Student: The target is cell division cycle protein 16 homolog, isoform X2.

Target sequence: MFQVTVDKWEPLLNNLGHVCRKLKKYAEALDYHRQALVLIPQNASTYSAIGYIHSLMGNFENAVDYFHTALGLRRDDTFSVTMLGHCIEMYIGDSEAYIGNLK

Starting binder: SKEEKKERRKALKALLEKAQQLKKNHKKFAKSILEKAEYLSEGSQKRIKKKLDDQAENINGRIKSVLAEIDAIDKDNQ

Backbone model:
Amino acid sequence: MFQVTVDKWEPLLNNLGHVCRKLKKYAEALDYHRQALVLIPQNASTYSAIGYIHSLMGNFENAVDYFHTALGLRRDDTFSVTMLGHCIEMYIGDSEAYIGNLK
Amino acid sequence: SKEEKKERRKALKALLEKAQQLKKNHKKFAKSILEKAEYLSEGSQKRIKKKLDDQAENINGRIKSVLAEIDAIDKDNQ
Repeated sequence: MFQVTVDKWEPLLNNLGHVCRKLKKYAEALDYHRQALVLIPQNASTYSAIGYIHSLMGNFENAVDYFHTALGLRRDDTFSVTMLGHCIEMYIGDSEAYIGNLK
Repeated sequence: SKEEKKERRKALKALLEKAQQLKKNHKKFAKSILEKAEYLSEGSQKRIKKKLDDQAENINGRIKSVLAEIDAIDKDNQ
């Protein structure tokens, strides 16, 4: 019974997260995806969805962490590989501004 | 003046300490980035490492510049 309930609710929570993301309600989107992770902590797609939301928010350190976790769970996710590379380069770029302010 | 050189030297030493701390922080940052890059292609990892190494060289260059200016003040006082 509990597993059947989890199987029904986890996809709904992730779908609510996707809808909130499309509406640019990023805090709510993250909350729905985090609730889905409570139910199924090993769902690589959920970590990828969270990473993507962080990338849209410019939170590249967080995005890198979530895409890396997603790939640790499912290595063949081409989207997550592409986004991990992009977010790493954006995060390095943010650090250049910090280095340039050393005057 | 002697007072101006003393004040400038003090400011340069403060900048040196900030740059040395930045070097330490950047070393930790670079290590973390390369660990997170583990699932990327070898070509992507090499490109990322080069970007991080270029940043480290920039920081080292700034440290060298500050040290050279302090040395110039100290030699002028001899």

All structures and binding outcomes here are computed predictions, not measurements.

Is the S44M variant a stronger or weaker binder than the starting design?

Tutor: Neither, it is predicted to be about on par. The binder's Ser44, in helix 2, has no stable target contact, and the longer methionine only grazes the target's Glu89. Elsewhere, binder Ile33 loses contact with target Ile92. The starting design remains the current lead.

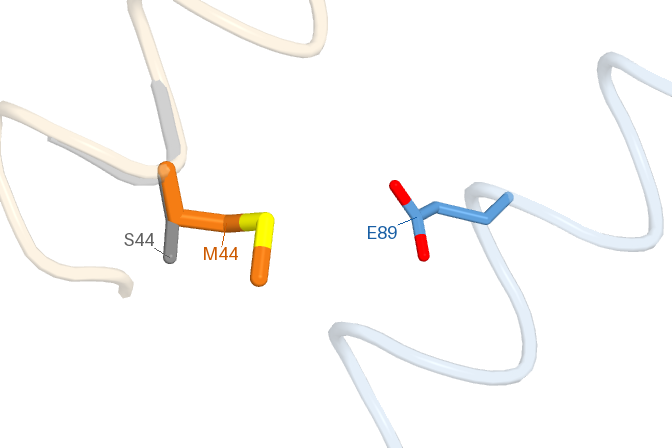
S44M beside target Glu89, with the old side chain in gray, the new one in orange and the target residue in blue. Throughout, dashed lines are the polar contacts of just the one model drawn; some don't hold up in repeat predictions, and the text doesn't count them.

Student: Is binding lower or higher after E35D+Y39W?

Tutor: Lower in the prediction, so both mutations are dropped. The binder's loop residue Tyr39 lies against target His68, Leu71, Gly72 and Arg75. The variant sits differently, and tryptophan keeps only Arg75. In binder helix 1, the shorter Asp35 loses glutamate's faint contact with target His68. The larger ring may fit poorly, but neither mutation is tested alone.

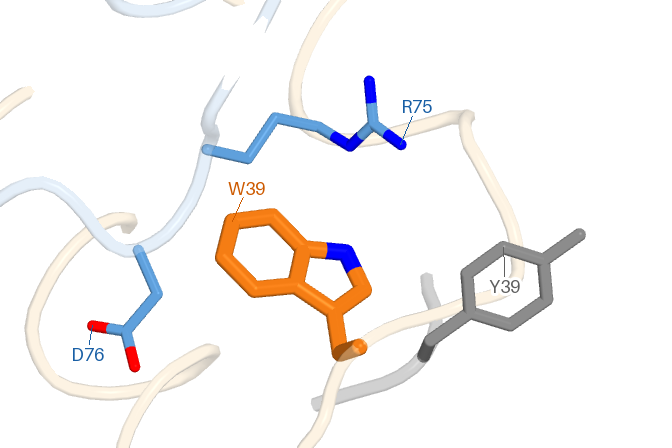
Y39W with target Arg75 and Asp76, the old binder overlaid on the new pose.

Student: Is K51I a neutral change as far as binding goes?

Tutor: No, it is predicted to be very detrimental. Lys51, in binder helix 2, forms a salt bridge with target Glu89. Isoleucine has no charge to offer and meets target Val81 as the binder shifts. Binder Glu38, Leu52 and Gln55 also lose contacts, suggesting that the charge pair helps position the whole interface.

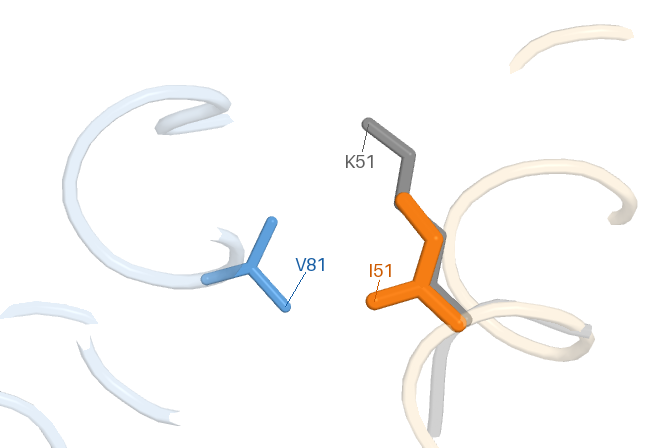
K51I with target Val81, the old binder overlaid on the new pose.

Student: True or false: with A37S, the binder no longer binds as well as the current lead.

Tutor: False; it is expected to bind about as well. Alanine and serine at this helix 1 position both just brush target Ile88, so the added hydroxyl seems to matter little. The current lead keeps alanine.

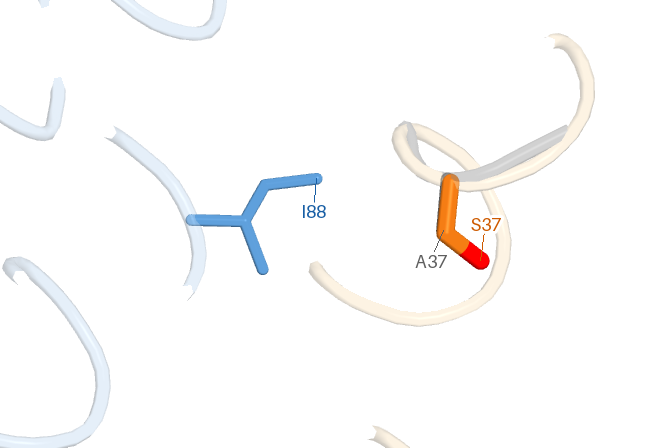
A37S beside target Ile88.

Student: Could F29M cost the binder some of its grip?

Tutor: No, the modelled grip tightens. Phe29, in binder helix 1, rests against target Tyr91, Ile92 and Ser95, while methionine keeps Tyr91 and Ser95. A flexible chain may settle there more easily than a rigid ring, though the contacts alone don't explain the gain. This variant becomes the current lead.

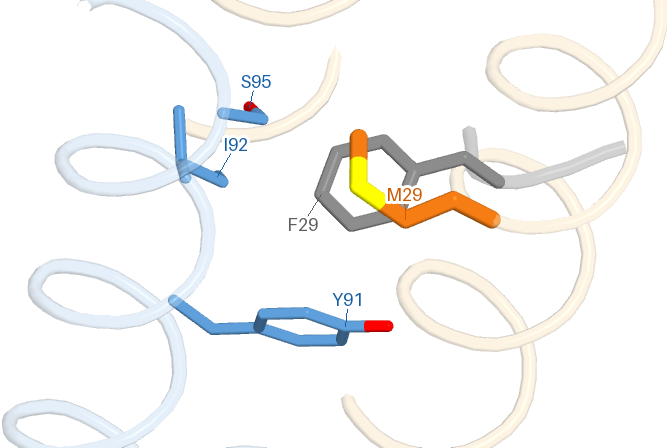
F29M with target Tyr91, Ile92 and Ser95.

Student: Is the E57K variant stronger or weaker than that new lead?

Tutor: Neither, its computed binding is about level. This position in binder helix 2 makes no lasting target contact with either side chain, which probably explains why reversing its charge is tolerated. The mutation isn't carried forward.

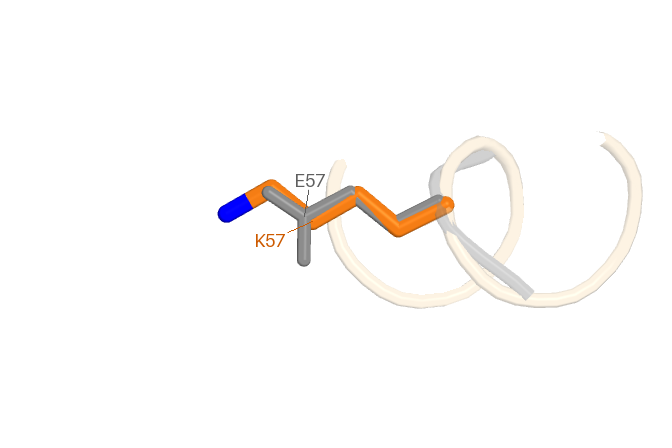
E57K, with no target residue near enough to be drawn.

Student: Does binding go down or up with K51R?

Tutor: Far down, by the prediction. Arginine keeps the positive charge, yet the salt bridge to target Glu89 disappears. The binder takes another pose, with its Arg51 against target Val81 and hydrogen-bonded to Thr82. Charge alone seems insufficient here, perhaps because arginine's broad, flat tip needs a different geometry from lysine's.

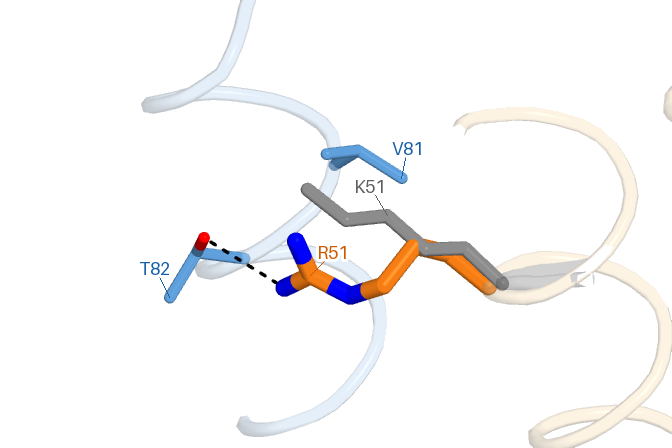
K51R with target Val81 and Thr82, the old binder overlaid on the new pose.

Student: Is K18W+R47V neutral for binding?

Tutor: No, it is predicted to do great harm. In binder helix 1, Lys18 skims target Leu102 and Lys103, whereas tryptophan makes fuller contact with Tyr98 and Leu102. In helix 2, replacing binder Arg47 with valine removes a salt bridge to target Glu89. That loss may outweigh the new packing, but the tryptophan could also be at fault.

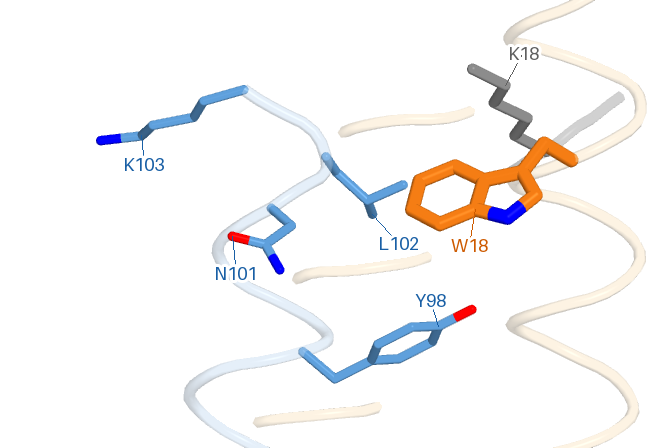
K18W with target Tyr98, Asn101, Leu102 and Lys103.

Student: True or false: N58R binds less well than the current lead.

Tutor: True, its predicted binding is weaker. Asn58, in binder helix 2, has only a glancing contact with target Ile99. Arginine forms a salt bridge with target Glu89, but with the binder placed differently. A new charge pair need not help when the rest of the interface moves with it.

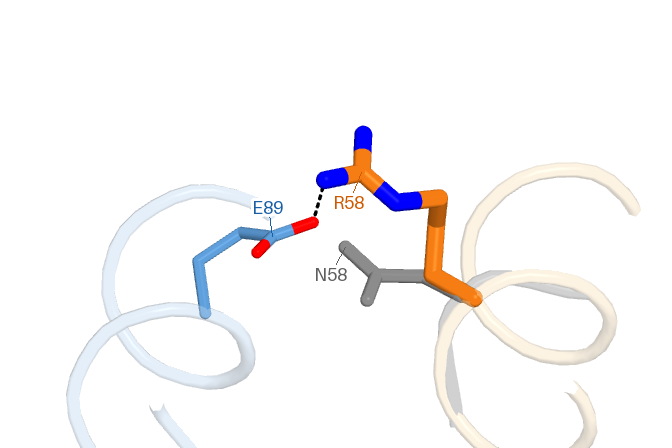
N58R with target Glu89, the old binder overlaid on the new pose.

Student: Could E35Q+L40M loosen the binder's hold?

Tutor: Yes, the modelled hold loosens greatly. The binder's loop residue Leu40 nestles against target Leu84 and Gly85. Methionine instead meets target Arg75 and Asp76 in a changed pose, and binder Gln35 loses the light touch on target His68. Branched leucine may suit the space beside the glycine better, although the two mutations' effects can't be separated.

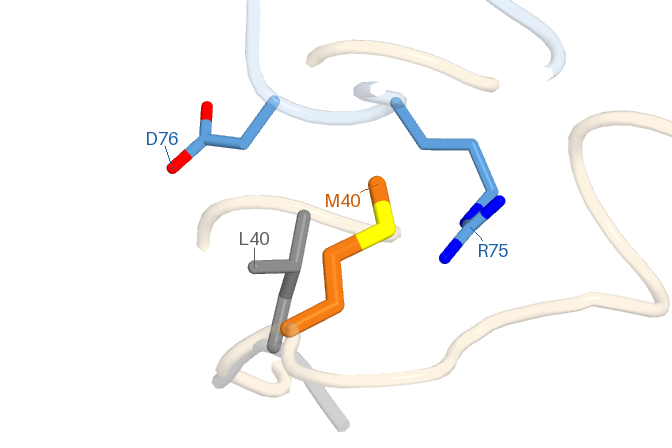
L40M with target Arg75 and Asp76, the old binder overlaid on the new pose.

Student: Is L22M+Q55D a stronger or weaker binder than the current lead?

Tutor: Weaker, in the prediction. Leu22, in binder helix 1, covers target Tyr98, Ile99 and Leu102, while methionine retains only Leu102. Gln55, in binder helix 2, hydrogen-bonds to target Ser95, Glu96 and the backbone of Ile92. Aspartate loses those bonds, plausibly because it is shorter, cannot donate them and repels Glu96. The binder also shifts, parting its Lys51 from target Glu89. Either mutation could contribute.

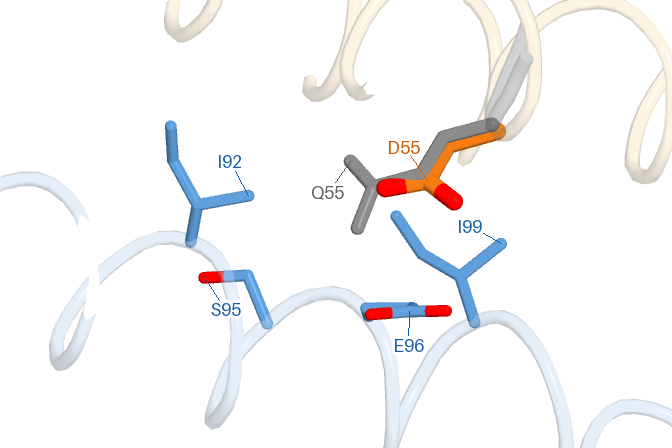
Q55D with target Ile92, Ser95, Glu96 and Ile99.

Student: Is binding lower or higher after E38Q+K51Y?

Tutor: Much lower, as computed. Glu38, in binder helix 1, hydrogen-bonds to target His68, whereas glutamine finds no stable partner. Binder Tyr51 trades the salt bridge with target Glu89 for contact with Val81 in a different pose. Both polar links go together, so their shares of the loss are unclear.

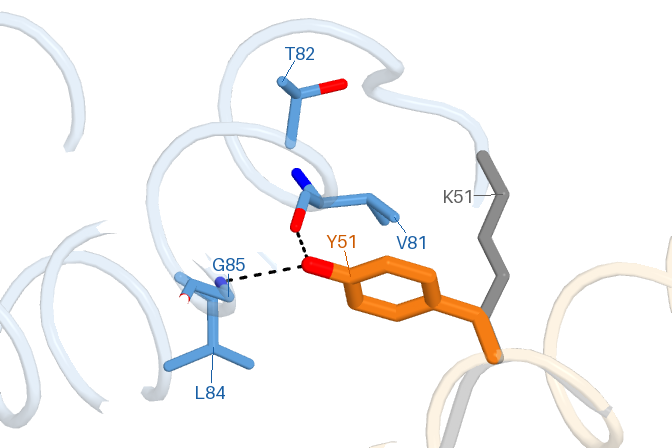
K51Y with target Val81, Thr82, Leu84 and Gly85, the old binder overlaid on the new pose.

Student: Is K51R+Q55N a neutral change?

Tutor: No, it is predicted to be beneficial, and both mutations join F29M in the current lead. Binder Arg51 now lies along target Ile92 and forms a salt bridge with Glu96. Binder Asn55 keeps a hydrogen bond to that glutamate and contact with target Ile99. The binder's positions 47 and 51 both give up their bridges to target Glu89.

Since K51R alone fares so badly, arginine's effect depends on its neighbor one helical turn away. The shorter asparagine may leave it room to reach Glu96. Q55N is not tested alone.

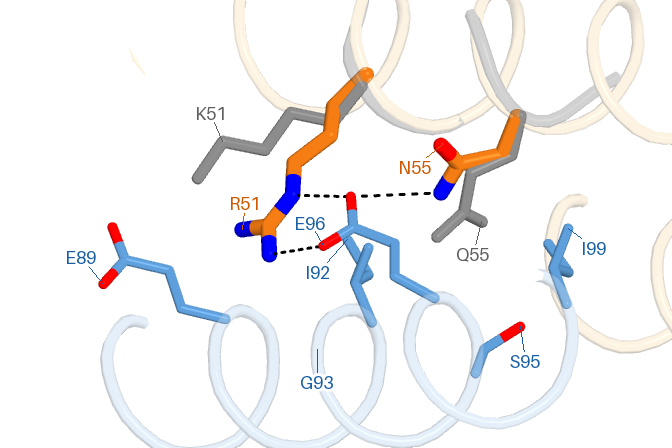
K51R+Q55N with target Glu89, Ile92, Gly93, Ser95, Glu96 and Ile99.

Student: True or false: with I48L, the binder falls short of the current lead.

Tutor: True, it is expected to bind far less well. Ile48, in binder helix 2, presses against target Ile88, while leucine ends up at target Arg75 in another pose. The two side chains are equal in size but branch differently, so this spot appears sensitive to shape.

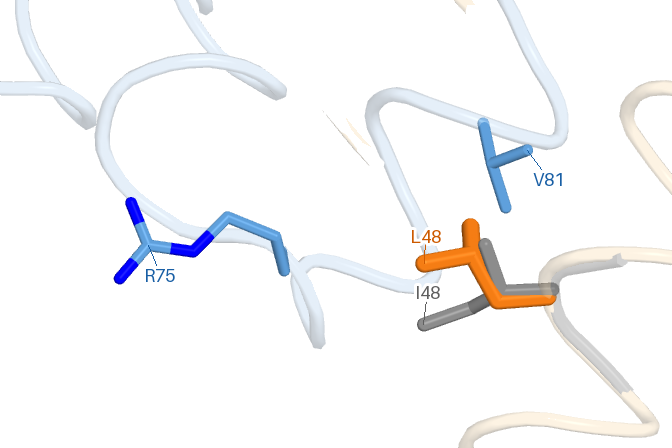
I48L with target Arg75 and Val81, the old binder overlaid on the new pose.

Student: Could R51A+R62Y cost the binder some grip?

Tutor: Yes, the predicted grip loosens. Binder Ala51 still touches target Ile92 but cannot pair with Glu96. Further along helix 2, binder Tyr62 preserves arginine's packing and backbone hydrogen bond with target Leu102, and adds Lys103. Binder Arg47 regains target Glu89, but binder Leu15 loses target Leu102 and Lys103, and binder Leu22 swaps target Ile99 for Leu102. The missing Glu96 bridge is one possible cause among several.

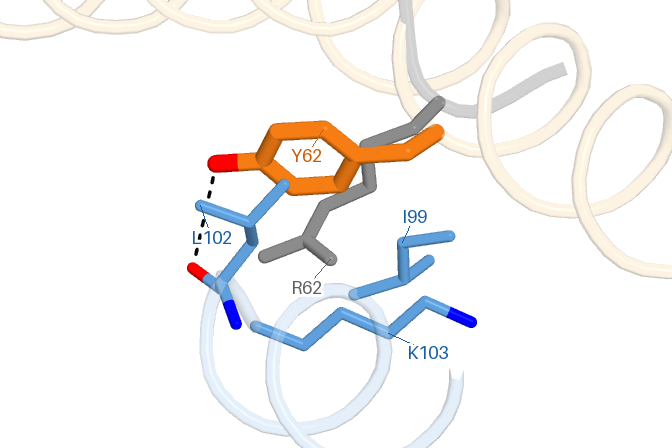
R62Y with target Ile99, Leu102 and Lys103.

Student: Is I48L+N55D stronger or weaker than the current lead?

Tutor: Far weaker, by the prediction. The pose changes, with binder Leu48 at target Arg75 rather than Ile88. Binder Asp55 leaves target Glu96 and Ile99 for Ile88. Repulsion from Glu96 may contribute, but I48L does great harm by itself, so aspartate's share is uncertain.

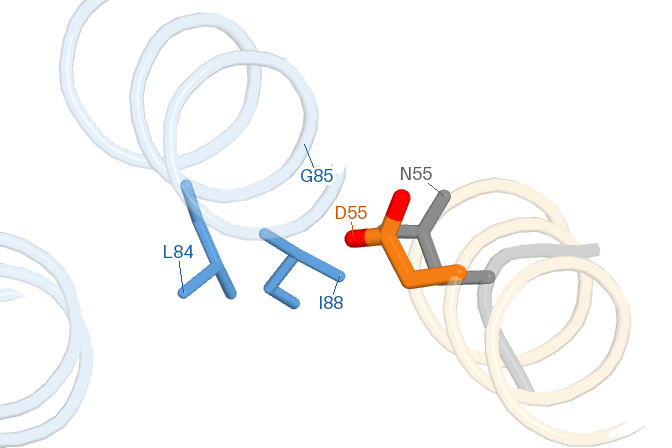
N55D with target Leu84, Gly85 and Ile88, the old binder overlaid on the new pose.

Student: Which design is best overall?

Tutor: F29M+K51R+Q55N. It is predicted to bind far better than the starting design, and its interface is modelled with confidence.

Final sequence: SKEEKKERRKALKALLEKAQQLKKNHKKMAKSILEKAEYLSEGSQKRIKKRLDDNAENINGRIKSVLAEIDAIDKDNQ

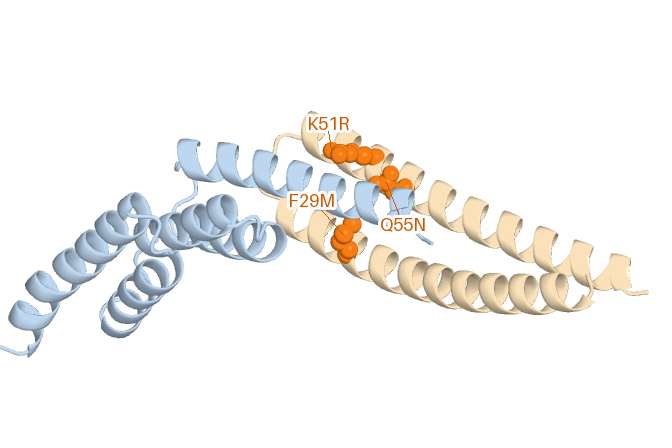
The final complex, with the target in pale blue, the binder in pale orange and the side chains changed by F29M+K51R+Q55N as orange spheres.

Student: What does this target want from a binder?

Tutor: The predictions favor well-fitted nonpolar side chains along the target's helices. Binder Ile48 sits on target Ile88, and binder Met29 does better than phenylalanine beside target Tyr91. The binder's Ile33 and Leu52 cover target Ile92, while its Leu15, Leu22 and Ile59 cover the stretch from target Tyr98 to Lys103. In the binder's loop, Tyr39 lies by target His68, Leu71 and Gly72, and Leu40 by target Leu84 and Gly85.

Polar partners complete the favored design: binder Lys36 with target Asp65, binder Glu38 with target His68, and binder Arg62 with the backbone of target Leu102. Target Glu96 takes a long positive side chain and a short amide together, the binder's Arg51 and Asn55.

In the binder, the predictions argue against leucine at 48, an uncharged residue at 51, arginine at 51 alongside Gln55, and arginine at 58. Aspartate at 55 and replacements for Tyr39 or Leu40 also look risky, though they appear only in paired mutations. Every variant that moves the binder is predicted to bind worse, so the favored route is to refine the fit while preserving the pose.